The starting design was a 72-residue helical minibinder directed at a baseplate assembly protein from Gammaproteobacteria.

Target sequence, possibly a single domain of the protein: MHGVDRYSGRVLDDVEHVKQSIKDILTTPIGTRVQLRAYGSRLFEYIDKPMNNENVIQIILASAEAIDTWEPRVKLTRVLPTVSDSGRLNIDVEFTYQPNGKPAQLRGVML

Starting binder sequence: QQQQQLELSDDLKVLIEMANYMFIFFLNDPKSPKYKAAKKGLKRLAKTSDKYAKRIEEMLEDPEAFFASLAQ

Modelled complex:
Amino acid sequence: MHGVDRYSGRVLDDVEHVKQSIKDILTTPIGTRVQLRAYGSRLFEYIDKPMNNENVIQIILASAEAIDTWEPRVKLTRVLPTVSDSGRLNIDVEFTYQPNGKPAQLRGVML
Amino acid sequence: QQQQQLELSDDLKVLIEMANYMFIFFLNDPKSPKYKAAKKGLKRLAKTSDKYAKRIEEMLEDPEAFFASLAQ
């Protein structure tokens, strides 16, 4: 992750790098990053469970907490969980990119 | 590009909307327009959904306790 930006020099203005960061946060189980064990999300607690009335709230809140903790350039505005035809958890997010104040979205984060 | 969109029950749609207002309410400064709009949205949901009204009101009274209870 941290080595990706050394050639760009303009990390803060690149919404596409922020989208990749959000994807990395959501798809990295907490405890699996050797140099930063708190990094990631707890979404993997829910991938083997049916999406139902109780766990849908936990999925949305876990996503929001992880993004808020690890990607400060984003102000999250919406999280939409769905289940794909293959049974995988899909997360779509909408957010404000804070450096320019404009809305953006990232669709199709598969767990 | 065939798109299979899952049909959501009416209950699940309400819960998704509710959770989206809840994280905005919890994660934003009380002075912000987003916090105020989320609080208004939660109050509207409590008026129109008898099933979830108590849960919403409990979260609004003590957000920290509500989010702690979800960790079970």
């Amino acid at each position: 992750m941290h080595g990706v930006d050394r050639y760009s020099g303009r990390v803060l203005d690149d919404v596409e790098h922020v989208k990749q960061s959000i994807k990395d946060i959501l798809t990295t189980p907490i405890g699996t990053r050797v140099q930063l064990r708190a990094y990631g999300s707890r979404l993997f607690e829910y991938i083997d469970k049916p999406m139902n009335n109780e766990n849908v709230i936990q999925i949305i809140l876990a996503s929001a907490e992880a993004i808020d903790t690890w990607e400060p350039r984003v102000k999250l505005t919406r999280v939409l969980p769905t289940v794909s035809d293959s049974g995988r958890l899909n997360i779509d997010v909408e957010f404000t990119y804070q450096p320019n104040g404009k809305p953006a979205q990232l669709r199709g984060v598969m767990l | 590009q065939q798109q299979q969109q899952l049909e959501l029950s009416d209950d699940l749609k309400v819960l998704i909307e509710m959770a989206n207002y809840m994280f905005i309410f919890f994660l934003n400064d009380p002075k912000s327009p987003k916090y105020k709009a989320a609080k208004k949205g939660l109050k509207r949901l409590a008026k129109t959904s008898d099933k979830y009204a108590k849960r919403i009101e409990e979260m609004l009274e003590d957000p920290e306790a509500f989010f702690a209870s979800l960790a079970q």

All structures and changes in binding described here were predicted, not measured.

The binder's first helix lay against a target helix and the strand beside it. Binder Leu12, Leu15, Ile16, Met18 and Ala19 together covered target Val56, Ile57 and Ile60. Binder Asn20 hydrogen-bonded to the backbone of target Val79, binder Phe23 sat between the target's helix and strand, and binder Leu27 reached target Ala64 and Asp68. From the later helices, Arg55 formed a salt bridge with target Glu54, while Phe67 and Leu70 met target Leu61 and Gln58, respectively. Each candidate was compared with the parent sequence, meaning the best design up to that point.

## Candidate 1: position 4

In this binder, changing glutamine 4 to proline was predicted to leave binding about the same. The glutamine, in the N-terminal loop, had only grazed target Asp85, and proline made no lasting contact. The substitution was not kept.

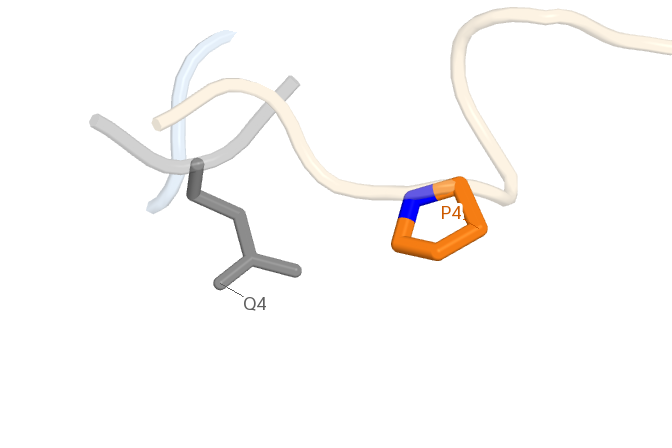
Glutamine 4 (gray) to proline (orange), with the old binder overlaid on the new pose and no target residue (otherwise blue) near enough to draw. Here and below, any dashes link polar atoms that lie close in one sampled model; the discussion ignores those that don't recur across predictions.

## Candidate 2: position 52

For the tyrosine 52 to serine variant, binding was expected to be far weaker than the parent sequence's. Tyr52, in the third helix, had only brushed target Asn53, and losing that contact hardly explained so large an effect. The ring may instead have supported the binder's own fold. Tyrosine was retained.

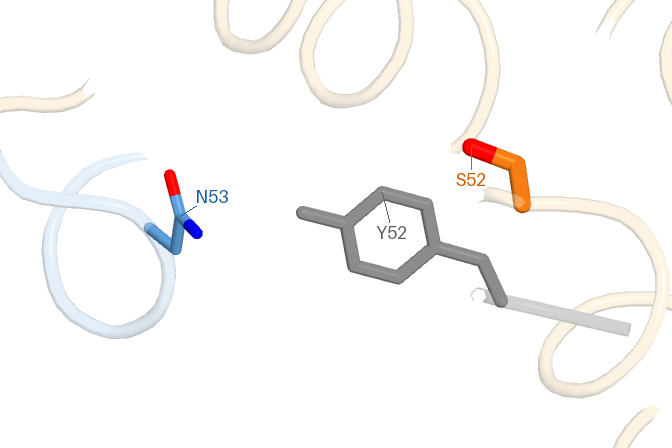
Tyrosine 52 to serine, beside target Asn53.

## Candidate 3: positions 11, 15 and 23

Following substitution of aspartate 11 to serine, leucine 15 to phenylalanine and phenylalanine 23 to leucine, predicted affinity fell sharply. In the first helix, Asp11 had skimmed target Asn53, Leu15 had rested on the target helix, and Phe23 had bridged that helix and the strand. The variant could not be placed reliably on the target, so no single substitution could be blamed. None was kept.

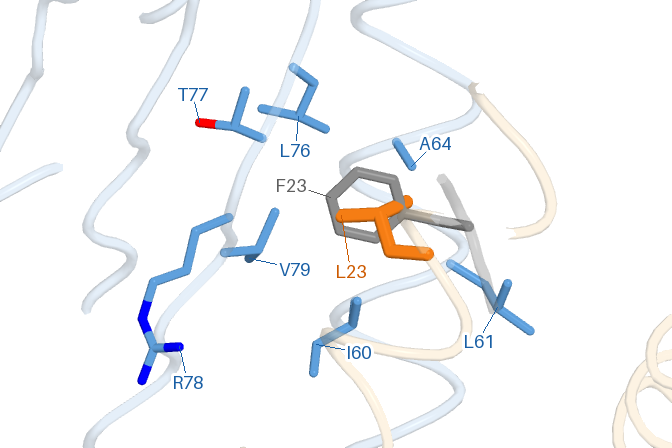
Phenylalanine 23 to leucine, with target Ile60, Leu61, Ala64 and Leu76 through Val79.

## Candidate 4: position 3

Changing glutamine 3 to glutamate did not appreciably alter modelled binding. Neither side chain engaged the target from this loop position, so the added charge apparently had no partner. The parent sequence stood.

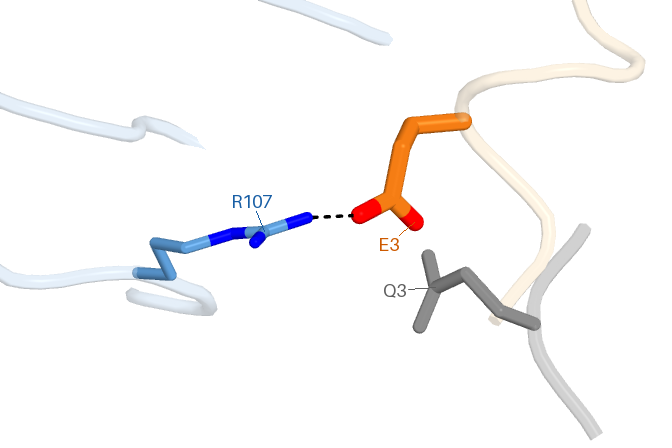
Glutamine 3 to glutamate, with target Arg107 and the old binder overlaid on the new pose.

## Candidate 5: positions 2, 3 and 12

With glutamine 2 to asparagine, glutamine 3 to glutamate and leucine 12 to tyrosine, binding was expected to be stronger than the parent sequence's. The two loop positions stayed clear of the target. In the first helix, Leu12 had touched target Asn52 and Val56, whereas Tyr12 kept the Val56 contact and hydrogen-bonded to the backbone of target Pro81. Binder Asn28 also gained a hydrogen bond to target Lys75, while binder Ile16 drew away from target Val56 and Ile60.

Tyrosine, offering a ring to the helix and a hydrogen bond to the strand, was the likeliest contributor, although it was not tested alone. All three substitutions were carried forward.

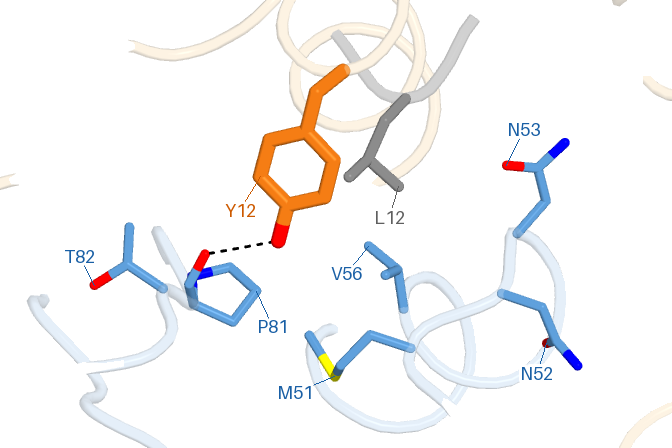
Leucine 12 to tyrosine, among target residues including Asn52, Val56 and Pro81.

## Candidate 6: positions 1, 6 and 15

After glutamine 1 to leucine, leucine 6 to methionine and leucine 15 to phenylalanine, computed affinity decreased greatly. The loop substitutions changed little at the interface. Phe15 met target Asn53, Val56 and Ile57 as leucine had, but binder Met18 lost target Ile57, and binder Ala19 lost both Ile57 and Ile60. The larger ring may have propped the helices apart, which would also fit candidate 3, though neither candidate isolated it. The set was discarded.

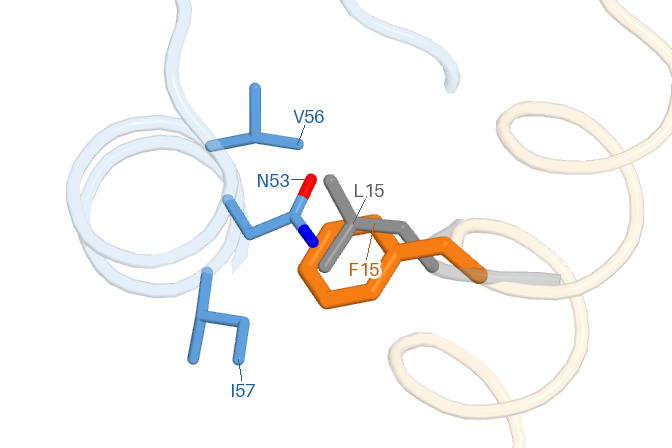
Leucine 15 to phenylalanine, against target Asn53, Val56 and Ile57.

## Candidate 7: positions 2, 12 and 34

Together, asparagine 2 to glutamine, tyrosine 12 to alanine and lysine 34 to aspartate reduced predicted binding. Position 2 remained out of contact, and Ala12 reached neither target Val56 nor Pro81. In the second helix, Asp34 formed a salt bridge with target Lys75, which the lysine had only grazed. That gain plausibly failed to offset the missing tyrosine, and the parent sequence was retained.

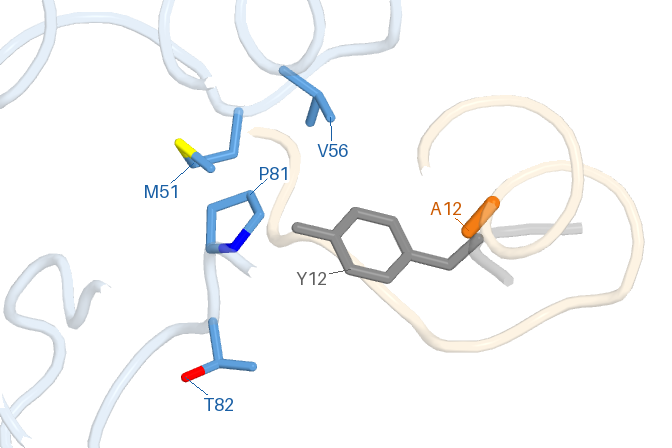
Tyrosine 12 to alanine, with target Met51, Val56, Pro81 and Thr82.

## Candidate 8: position 23

For the phenylalanine 23 to arginine variant, binding was expected to be much weaker than the parent sequence's. Arg23 hydrogen-bonded to the backbone of target Leu76 and Thr77 but gave up the ring's contacts with target Ile60, Arg78 and Val79. Burying a charge in this largely nonpolar groove probably cost more than the hydrogen bonds returned. Phenylalanine stayed.

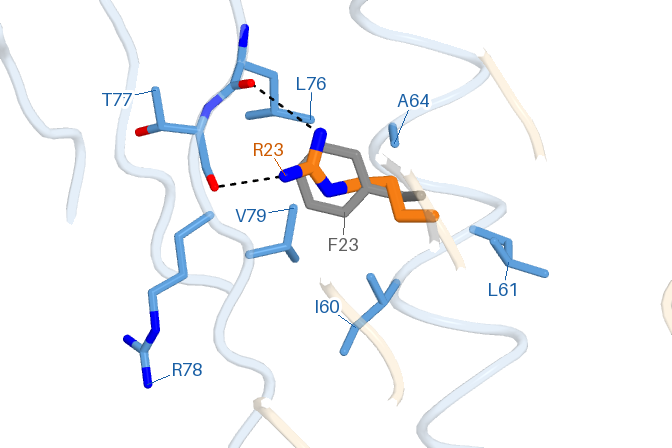
Phenylalanine 23 to arginine, with target Ile60, Ala64 and Leu76 through Val79.

## Candidate 9: position 58

Following substitution of glutamate 58 to alanine, predicted affinity decreased. Neither residue at this third-helix position held a target contact. Elsewhere, binder Tyr52 gained a hydrogen bond to target Asn53 and binder Asn28 lost its bond to target Lys75, an exchange that did not clearly explain the result. Glutamate was kept.

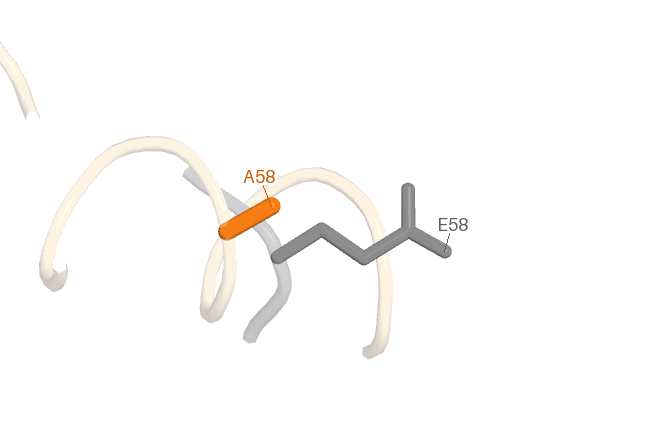
Glutamate 58 to alanine, with no target residue close enough to show.

## Candidate 10: position 34

In this binder, lysine 34 to arginine boosted modelled binding. The lysine had made only glancing contact with target Lys75, Thr77 and Thr96. Arg34 lay against target Lys75 and hydrogen-bonded to the backbone of target Leu76, a reach suited to its long side chain and guanidinium group. This apparently outweighed the nearness of two positive charges, along with the lost contacts of binder Phe23 with target Ile60 and binder Asn28 with target Lys75. Arg34 entered the parent sequence.

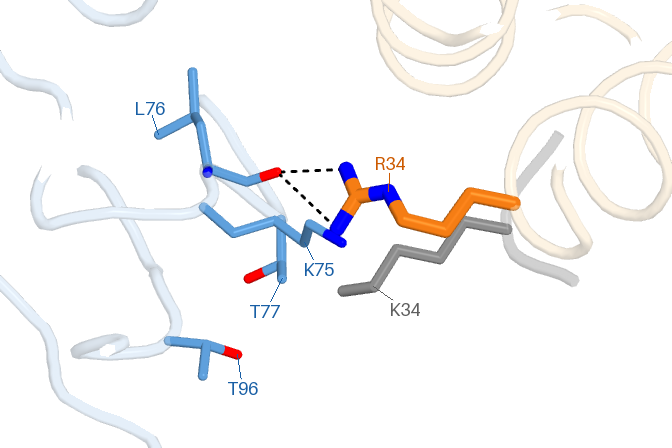
Lysine 34 to arginine, near target Lys75, Leu76, Thr77 and Thr96.

## Candidate 11: positions 16, 51 and 59

With isoleucine 16 to valine, lysine 51 to glutamine and methionine 59 to phenylalanine, binding was expected to be stronger than the parent sequence's. Ile16 had by now come to rest on target Leu80 and Pro81, whereas the smaller Val16 spanned target Ile60 and Leu80. In the third helix, position 51 lost a marginal contact with target Asn53, and position 59 had no target contact before or after.

Binder Phe23 regained target Ile60 while leaving Thr77 and Arg78, and binder Leu70 traded target Leu61 for Glu54 and Ile57. This suggested a closer seating on the target helix, but no one substitution could be credited. All three were carried forward.

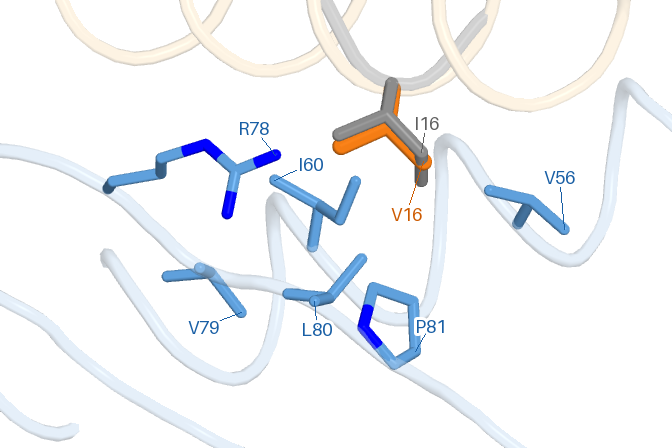
Isoleucine 16 to valine, among target residues including Ile60, Leu80 and Pro81.

## Candidate 12: positions 7, 23 and 52

After glutamate 7 to glutamine, phenylalanine 23 to arginine and tyrosine 52 to phenylalanine, computed affinity dropped steeply. Loop position 7 stayed off the target, and Phe52 skimmed target Asn53 as tyrosine had. Arg23 kept the ring's contacts with target Ile60, Ala64 and Leu76 and added hydrogen bonds to the strand backbone. Its charge was again a likely liability, though the other substitutions may have contributed. None was adopted.

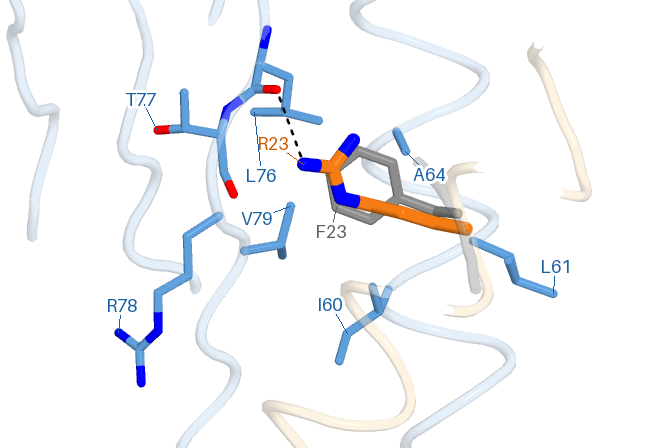
Phenylalanine 23 to arginine, with target residues including Ile60, Ala64, Leu76 and Thr77.

## Candidate 13: position 23

On its own in the current parent sequence, phenylalanine 23 to arginine reduced predicted binding. Arg23 made the same contacts as in candidate 12, including the bonds to the backbone of target Leu76 and Thr77, again suggesting that these could not replace a nonpolar ring. The milder loss hinted that Gln7 or Phe52 had added to that candidate's decline. Phe23 was retained.

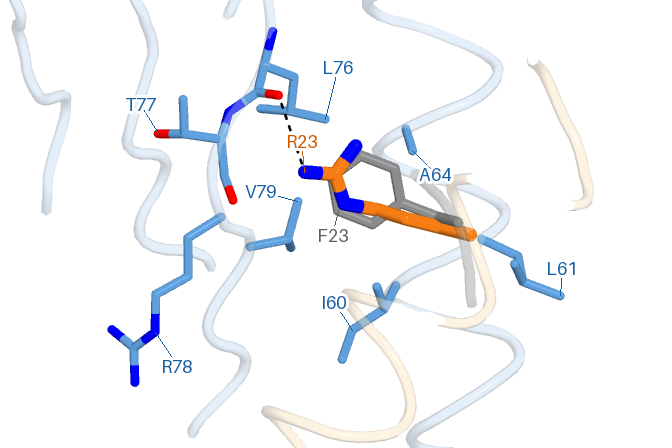
Phenylalanine 23 to arginine, beside target Ile60, Leu61, Ala64 and Leu76 through Val79.

## Candidate 14: positions 12, 19 and 52

For the variant combining tyrosine 12 to phenylalanine, alanine 19 to lysine and tyrosine 52 to phenylalanine, binding was expected to be far weaker than the parent sequence's. No dependable bound arrangement emerged. Both tyrosines lost their hydroxyls, and a long, charged side chain replaced the methyl group that had faced target Ile57 and Ile60. Any of these changes could have mattered, and all were dropped.

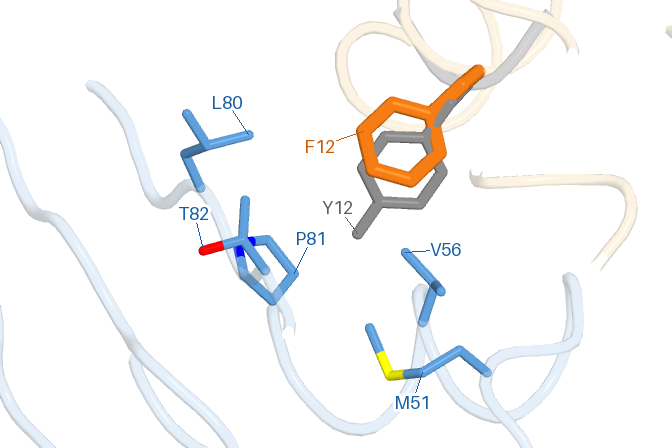
Tyrosine 12 to phenylalanine, overlaid on the earlier design's pose, with target residues including Val56 and Pro81.

## Candidate 15: positions 5, 19 and 52

Following glutamine 5 to asparagine, alanine 19 to valine and tyrosine 52 to asparagine, predicted affinity decreased greatly. Positions 5 and 52 lost faint contacts with target Asp85 and Asn53, respectively. Val19 added target Leu61 to Ile57 and Ile60, but binder Leu27 lost target Ala64 and binder Leu70 lost target Glu54. Crowding by valine was possible, although removing the ring at position 52 might have sufficed, as in candidate 2. The parent sequence stood.

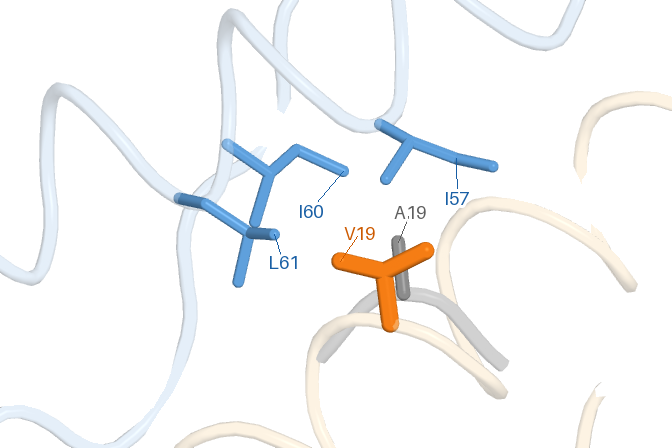
Alanine 19 to valine, against target Ile57, Ile60 and Leu61.

## Candidate 16: position 5

Changing glutamine 5 to valine left modelled binding essentially unaltered. A fleeting contact between this loop position and target Asp85 disappeared, apparently at little cost. The substitution was not carried forward.

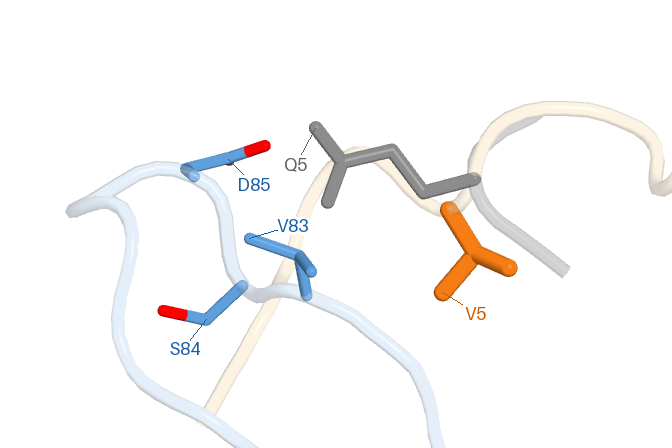
Glutamine 5 to valine, near target Val83, Ser84 and Asp85.

## Candidate 17: position 70

For the leucine 70 to phenylalanine variant, binding was expected to be weaker than the parent sequence's. From the fourth helix, Leu70 had lain across target Glu54, Ile57 and Gln58, whereas Phe70 reached only the latter two. The flat ring probably fitted this surface less well than the branched leucine, which was kept.

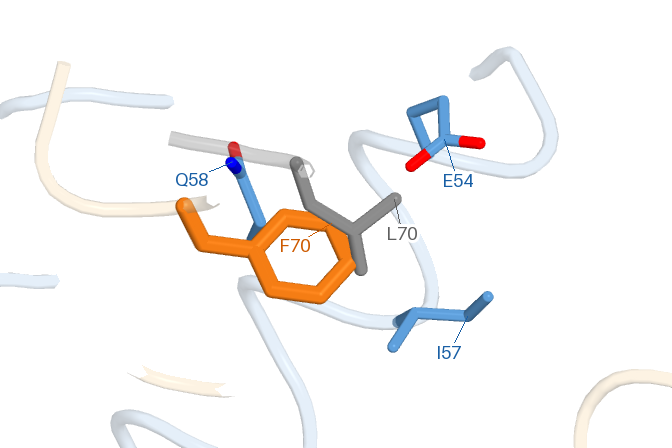
Leucine 70 to phenylalanine, with target Glu54, Ile57 and Gln58.

## Candidate 18: position 12

After substitution of tyrosine 12 to tryptophan, computed affinity fell sharply. Trp12 touched target Met51, Val56 and Pro81 but lacked the hydrogen bond to the Pro81 backbone, and binder Leu8 lost contact with target Leu80. Extra ring surface seemingly could not replace tyrosine's fit and polar contact. Tyrosine was retained.

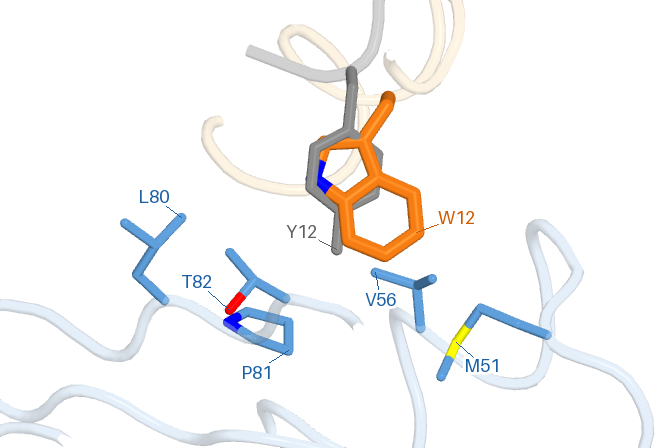
Tyrosine 12 to tryptophan, with target Met51, Val56, Leu80, Pro81 and Thr82.

## The final design and the target's preferences

Candidate 11 was the best design overall, with a confidently modelled interface and predicted binding far better than at the start. It carried Asn2, Glu3, Tyr12, Val16, Arg34, Gln51 and Phe59.

Final binder sequence: QNEQQLELSDDYKVLVEMANYMFIFFLNDPKSPRYKAAKKGLKRLAKTSDQYAKRIEEFLEDPEAFFASLAQ

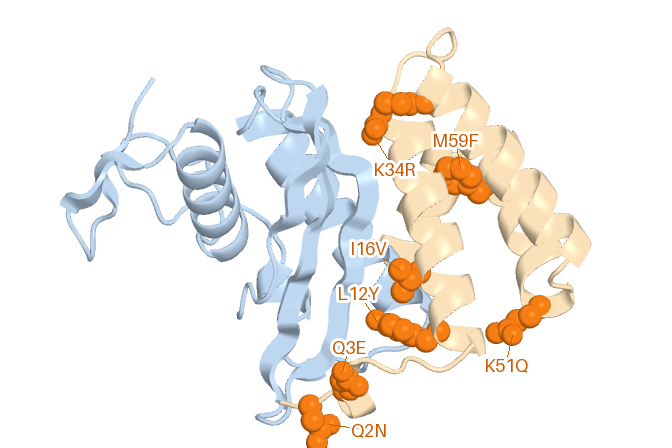
The final complex, with the target pale blue, the binder pale orange and side chains that differ from the start as orange spheres.

The predictions favored a closely fitted nonpolar face over target Val56, Ile57, Ile60, Leu61 and Ala64. On the binder, this meant modest aliphatic side chains at positions 15 and 16, alanine at 19 and phenylalanine at 23, flanked by Leu27, Phe67 and Leu70. They also favored hydrogen bonds to the backbone of the target strand, from binder Tyr12 to Pro81 and from binder Arg34 to Leu76. The bond from binder Asn20 to target Val79 and the salt bridge from binder Arg55 to target Glu54 persisted, but neither was tested.

The predictions disfavored arginine at binder position 23, tryptophan at 12 and phenylalanine at 70. Less certainly, because these came only in combinations, they disfavored alanine or phenylalanine at 12, leucine at 23 and larger side chains at 15 and 19. Binder Tyr52 and Glu58 were best left in place despite little or no target contact, whereas single substitutions in the N-terminal loop made little predicted difference.